Nanobody substitutions against arsenate reductase

A loop aspartate, hydrogen-bonded to the starting nanobody, stood out in a largely helical site on arsenate reductase from Gammaproteobacteria. All structures and binding outcomes here were computed predictions, and none came from an assay.

Target sequence: MTLYGIANCDTIKKTRQWLNDQQVPYAFHDYKKQGIDAKLATQMLQALPLDELINKRGTTWRKLPAQVQTEFSADTALALMLAQPSVIRRPVLSDGQHWIVGHDEARLSAFIARKS

Starting nanobody: QVQLVESGGGLVQAGGSLRLSCAASGNISRIVIMGWYRQTPGSQRELVATIVLPYRFLAGNTNYVDSVKGRFTISGDNAKNTVYLQMSSLKPEDTAVYYCNLWKSLGRGVNYDEYWGQGTQVTVSS

Co-folded model of the target and the binder:
């Protein structure tokens, strides 16, 4: 089980506490310290809906040039995620085969329960 | 088909410098990112540095793993479809085979191809 995000993010802190309370062991992958490569970003893009994965309501998105926002599509998502990892909605959680994004405790509970 | 050709590896003393090059040729449209990885015997290939090539108003960004920050610099020459890894203040721990990596978009949707070079040996003596 790997949790992906930025350590200095309130949502990531909330998810880490929730996983600890559920006694779920996990590794934390910090984008700022460990980076994000194309393989990892592509796995997320293939496993998760683009609209859930890219946080268009955040400050990182709003600071992008208008043409980047207008031309955003599945074709440009990889480059955007690698150039601006903060645009990736937090948290992302994976067991290596299955992926989930966003802190929703009902969805997270179902996700950890399916891991046998 | 894409071919990646690395060059610039060799033997160097600790504290020394090397510059690796990786030239991409073939069907090189829509390159998204190039990078350098390294591998020692018995270990998995590890990321060293990446450069996102300029694409639709996104500026090229670089990323480095912590162990090489401040010592290695990745750069690109889009006109030549070439990336470089300038390695300075080399340590024996940097000894590895260095591989060039490239991802390109195939067009619509989440469709990418990954390519690897053959690798170039870097050996840092103490």

Numbering is sequential along each chain. Each step was made on the best design so far, and its substitutions were carried forward only where stated.

1. W103D replaced a CDR3 tryptophan that lay against target Ala38, Lys39 and Thr42. The predicted interaction lost strength against the best design so far. No reliable pose emerged, perhaps because a small, charged aspartate could not cover the surface that the broad ring had.

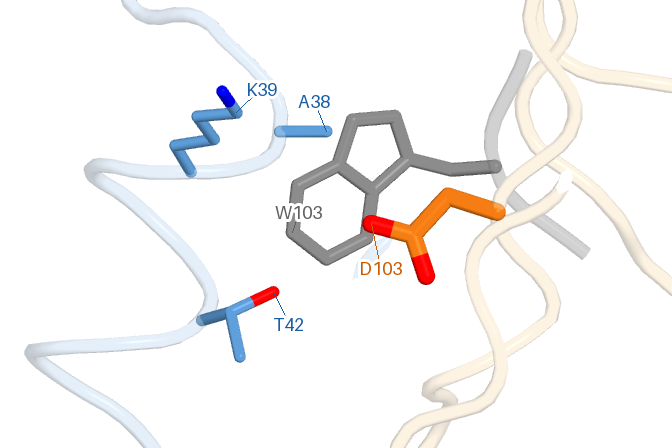
W103D, with the old side chain gray, the new one orange, and target Ala38, Lys39 and Thr42 blue. Dashes in these pictures mark polar contacts in a single prediction; a bond that most other predictions lack is treated as absent in the text.

2. Y112S removed a CDR3 ring that rested on target Leu78. In predicted binding, the variant was on par with the best design so far. Ser112 made no lasting contact and a few other contacts lapsed, but binder Ile33 reached target Leu78, possibly compensating.

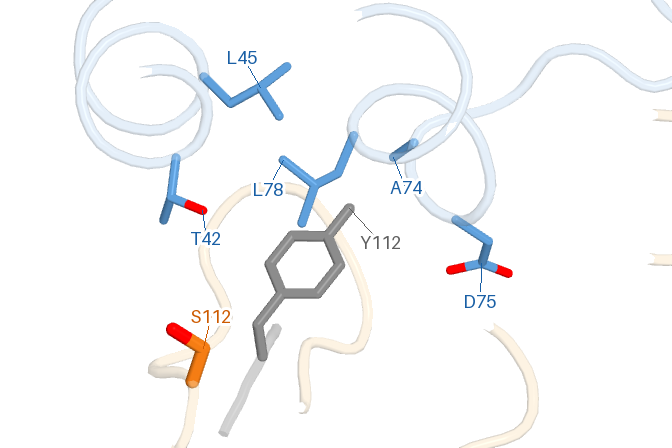
Y112S with target Thr42, Leu45 and Leu78.

3. G109S added a side chain to a CDR3 glycine that grazed target Ala74 and Asp75. It appeared inconsequential for modelled binding. Serine brushed the same residues, suggesting room for a small polar group but little for it to do.

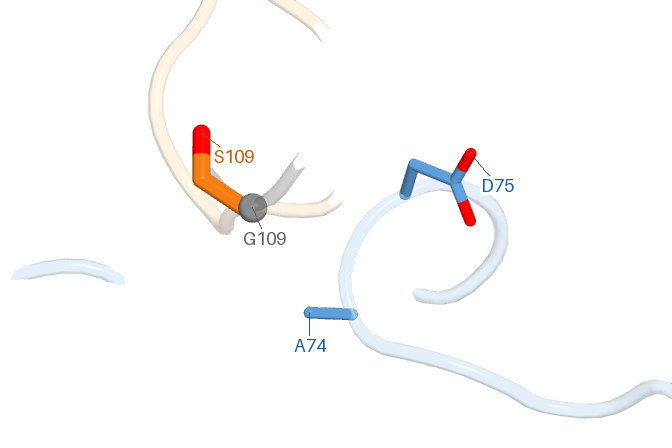
G109S with target Ala74 and Asp75.

4. R108V+G109L+Y112W altered CDR3, where Arg108 had no steady partner, Gly109 skimmed target Ala74 and Asp75, and Tyr112 met target Leu78. The computed interaction weakened, and the binder could not be placed reliably. Added bulk may have crowded the loop, though no single substitution could be blamed.

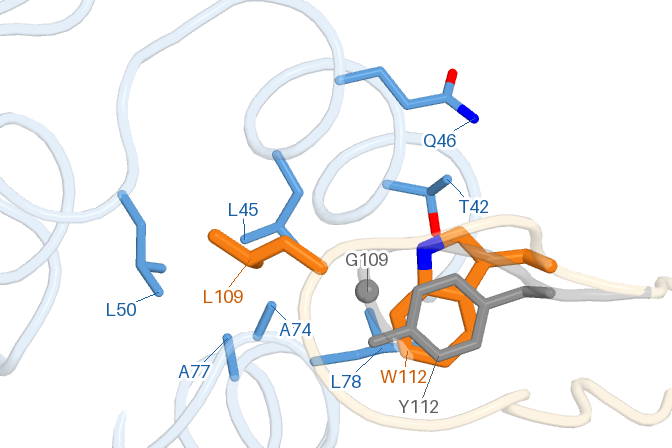
Y112W and G109L laid onto the earlier pose, with target Leu45, Ala74 and Leu78.

5. Y55L exchanged a CDR2 tyrosine that leaned on target Thr76. The variant was predicted to bind about as well as the best design so far. Leu55 only brushed target Ala79, and binder Arg56 also left target Thr76, so those threonine contacts seemed to count for little in this pose.

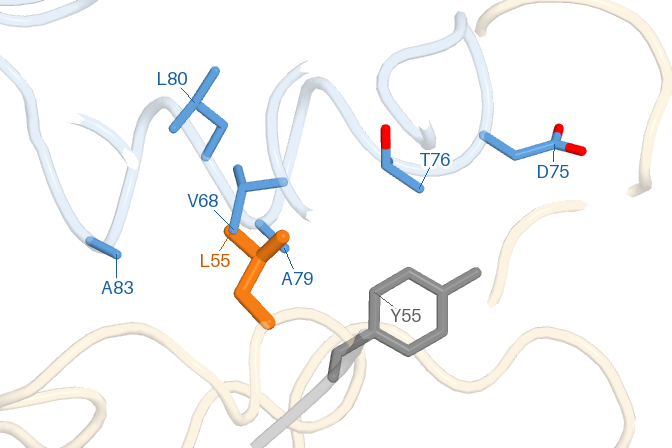
Y55L with target Asp75, Thr76 and Ala79.

6. P54L replaced a CDR2 proline that had no steady target contact. It appeared highly beneficial to predicted binding and was carried forward. Leu54 found no partner either, but the pose shifted. Binder Phe57, Asn63 and Val65 gained target Pro65, Pro85 and Lys33, respectively, while some packing on target Ala79 and Asp37 was lost. Lifting proline's backbone constraint may have let CDR2 settle differently.

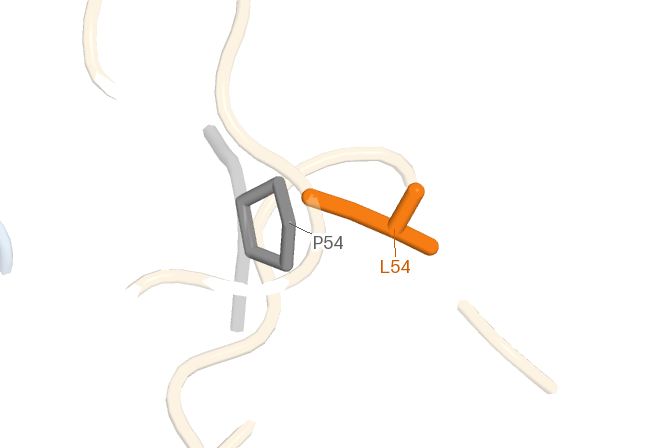
P54L, with no target residue close enough to draw.

7. T50S+F57L+R108G changed CDR2 Thr50, which grazed target Leu82, CDR2 Phe57, which lay on target Pro65 and Gln67, and CDR3 Arg108, which skimmed target Asp75. The modelled interaction lost strength. Leu57 met target Gln67 and Val68, while the other two positions kept their faint contacts. The loss could not be assigned to one substitution.

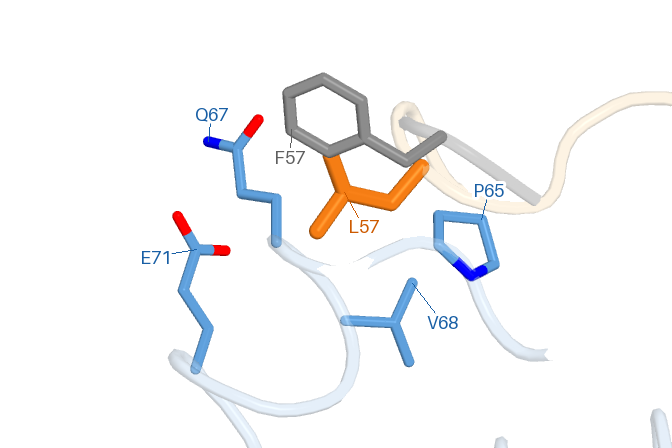
F57L with target Pro65, Gln67 and Val68.

8. T50A trimmed the same threonine at the edge of target Leu82. In predicted binding, the variant was inferior to the best design so far. Ala50 held no contact, and binder Phe57 and Tyr112 left target Pro65 and Leu78, although binder Arg30 gained a salt bridge to target Asp75. Threonine's branched side chain may have supported the shape of CDR2.

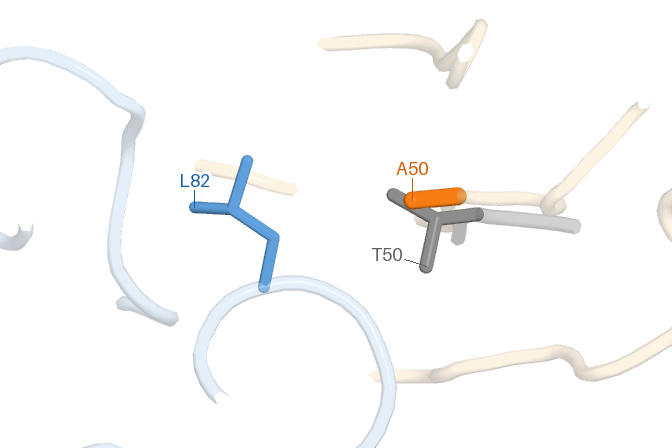
T50A with target Leu82.

9. W103K replaced the CDR3 tryptophan, which by then covered target Leu78, Ala79 and Leu82. It appeared severely detrimental to computed binding, and no dependable pose was found. A flexible, charged lysine was probably a poor match for this nonpolar patch.

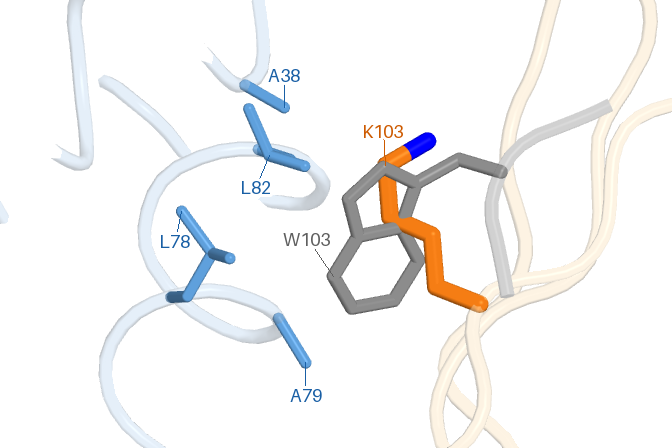
W103K with target Ala38, Leu78, Ala79 and Leu82.

10. L58Y enlarged a CDR2 leucine that sat against target Val68. The predicted interaction became far weaker. Tyr58 touched target Val68, Ala79 and Leu80, but binder Trp103 lost target Ala79 and Leu82, and binder Phe57 lost target Pro65. The larger ring may have won its contacts by displacing others.

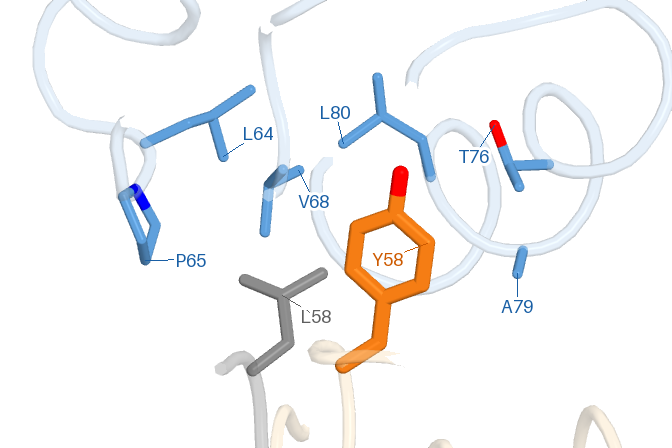
L58Y with target Val68, Ala79 and Leu80.

11. F57D+Y112F+D113E changed CDR2 Phe57, on target Pro65 and Gln67, CDR3 Tyr112, on target Ala38 and Leu78, and CDR3 Asp113, which had no steady partner. The variant was predicted to be a superior binder, and all three were carried forward. Asp57 kept target Pro65, Phe112 kept both partners, and Glu113 stayed free. Binder Ile31, Ile33 and Tyr55 gained target Ala79, Ala83 and Val68, respectively. This wider packing may have helped, but no substitution could be credited alone.

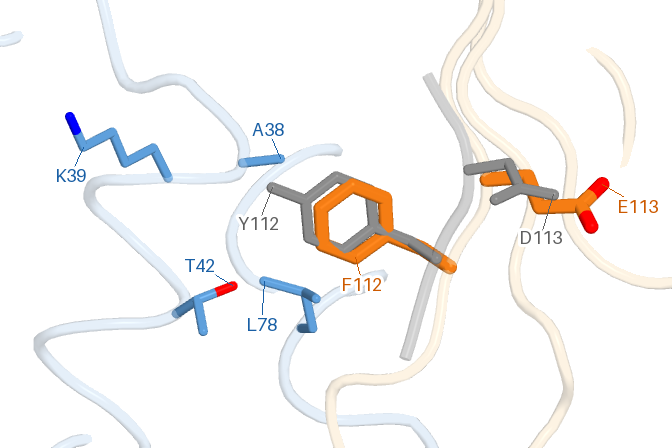
Y112F and D113E with target Ala38, Lys39, Thr42 and Leu78.

12. Y55L was made with the CDR2 tyrosine now resting on target Val68 and Ala79. It appeared detrimental to modelled binding. Leucine kept both partners, but the pose moved, trading the new contacts of binder Ile31 and Ile33 for others at binder Val32 and Val52. Given step 5, the ring's value probably depended on its surroundings.

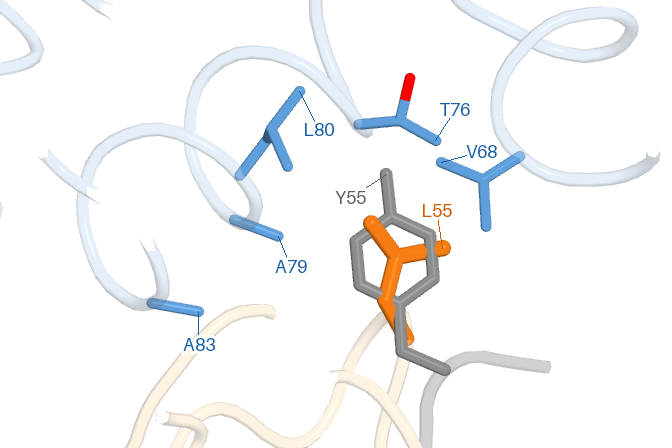
Y55L with target Val68, Thr76 and Ala79.

13. I33A shortened a CDR1 isoleucine that pressed on target Leu82 and Ala83. The computed interaction gained strength, and the substitution was carried forward. Ala33 merely grazed target Leu82, while binder Val32 gained target Leu78 and Ala79, and binder Tyr37 hydrogen-bonded to target Asp37. Some contacts lapsed, but less bulk may have let the binder seat better.

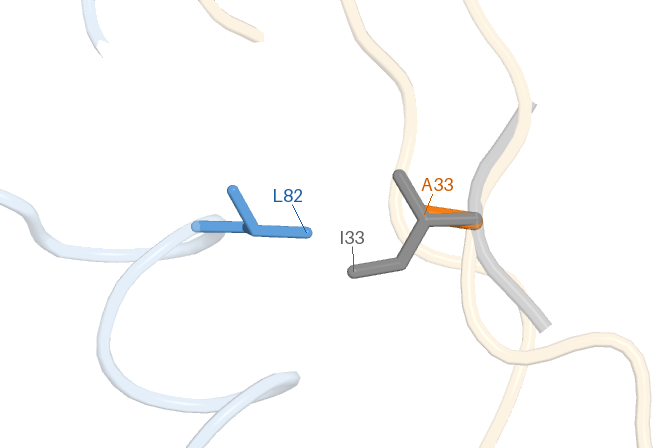
I33A with target Leu82, the old binder laid onto the new pose.

14. V52Y replaced a CDR2 valine nestled against target Ala79, Leu82 and Ala83. In predicted binding, the variant was far inferior to the best design so far. It gave no trustworthy pose, probably because tyrosine was too large to sit so close to the helix.

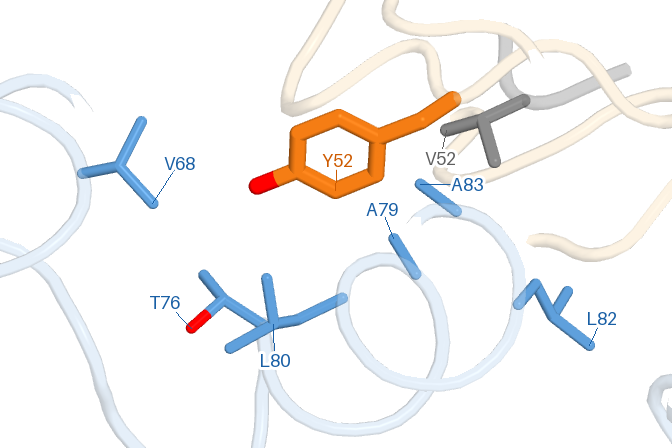
V52Y with target Ala79, Leu82 and Ala83.

15. L54Y exchanged the CDR2 leucine, which only skimmed target Ala79. It appeared detrimental to computed binding. Tyr54 touched that alanine just as lightly, and binder Asn61 lost its hydrogen bond to target Gln84. The local contacts did not explain the result.

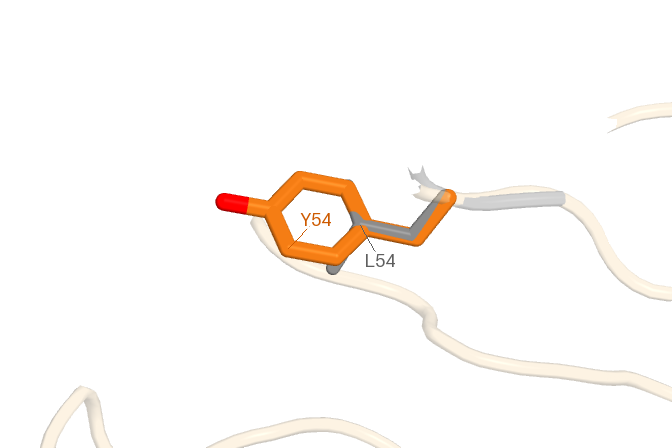
L54Y, with no target residue near enough to show.

16. Y55L+W103Y+V110I altered CDR2 and CDR3. Tyr55 had hydrogen-bonded to the backbone of target Asp75 and lain on target Thr76 and Ala79. Trp103 had covered target Ala38, Lys39 and Thr42, and Val110 had met target Leu45 and Gln46. The predicted interaction lost much of its strength. Leu55 kept only target Thr76, Tyr103 lost target Thr42, and Ile110 kept both partners. The missing hydrogen bond and smaller ring were plausible causes, but neither was isolated.

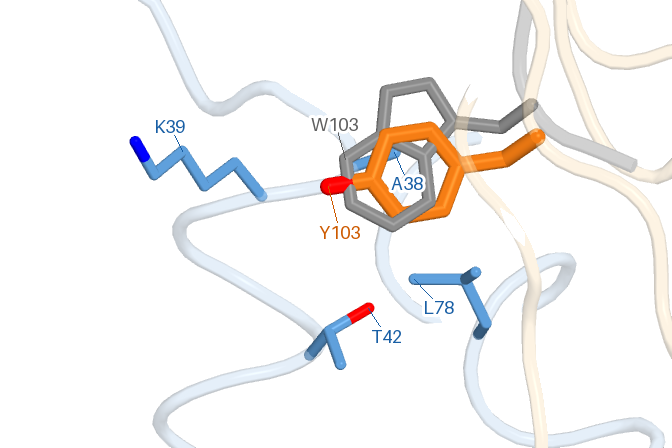
W103Y with target Ala38, Lys39 and Thr42.

The best design overall came from step 13 and carried I33A+P54L+F57D+Y112F+D113E. It was predicted to bind far better than the starting nanobody, with a confidently modelled interface.

Final nanobody: QVQLVESGGGLVQAGGSLRLSCAASGNISRIVAMGWYRQTPGSQRELVATIVLLYRDLAGNTNYVDSVKGRFTISGDNAKNTVYLQMSSLKPEDTAVYYCNLWKSLGRGVNFEEYWGQGTQVTVSS

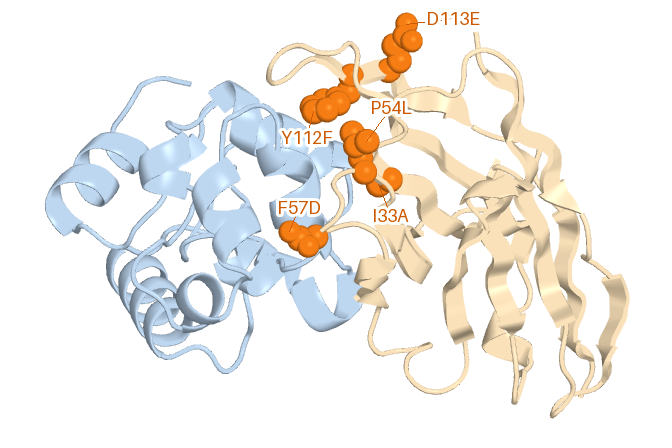
The final complex, with the target pale blue, the binder pale orange, and side chains that differ from the start as orange spheres.

The predictions favored compact nonpolar side chains against the target helix running through Leu78 to Ala83, supplied by binder Val32, Val52 and Leu58, with a small alanine at binder position 33. They also favored tryptophan at binder position 103, over target Ala38, Lys39 and Thr42, and, in the later designs, tyrosine at 55. Around this core, binder Val110 and Phe112 met target Leu45 and Leu78, while framework Tyr37, Asn61 and Asn63 hydrogen-bonded to target Asp37, Gln84 and the Leu82 backbone. Leucine was preferred to proline or tyrosine at binder position 54, despite hardly touching the target. On the binder, the predictions disfavored either charge at 103, alanine at 50, and bulky tyrosine at 52 or 58.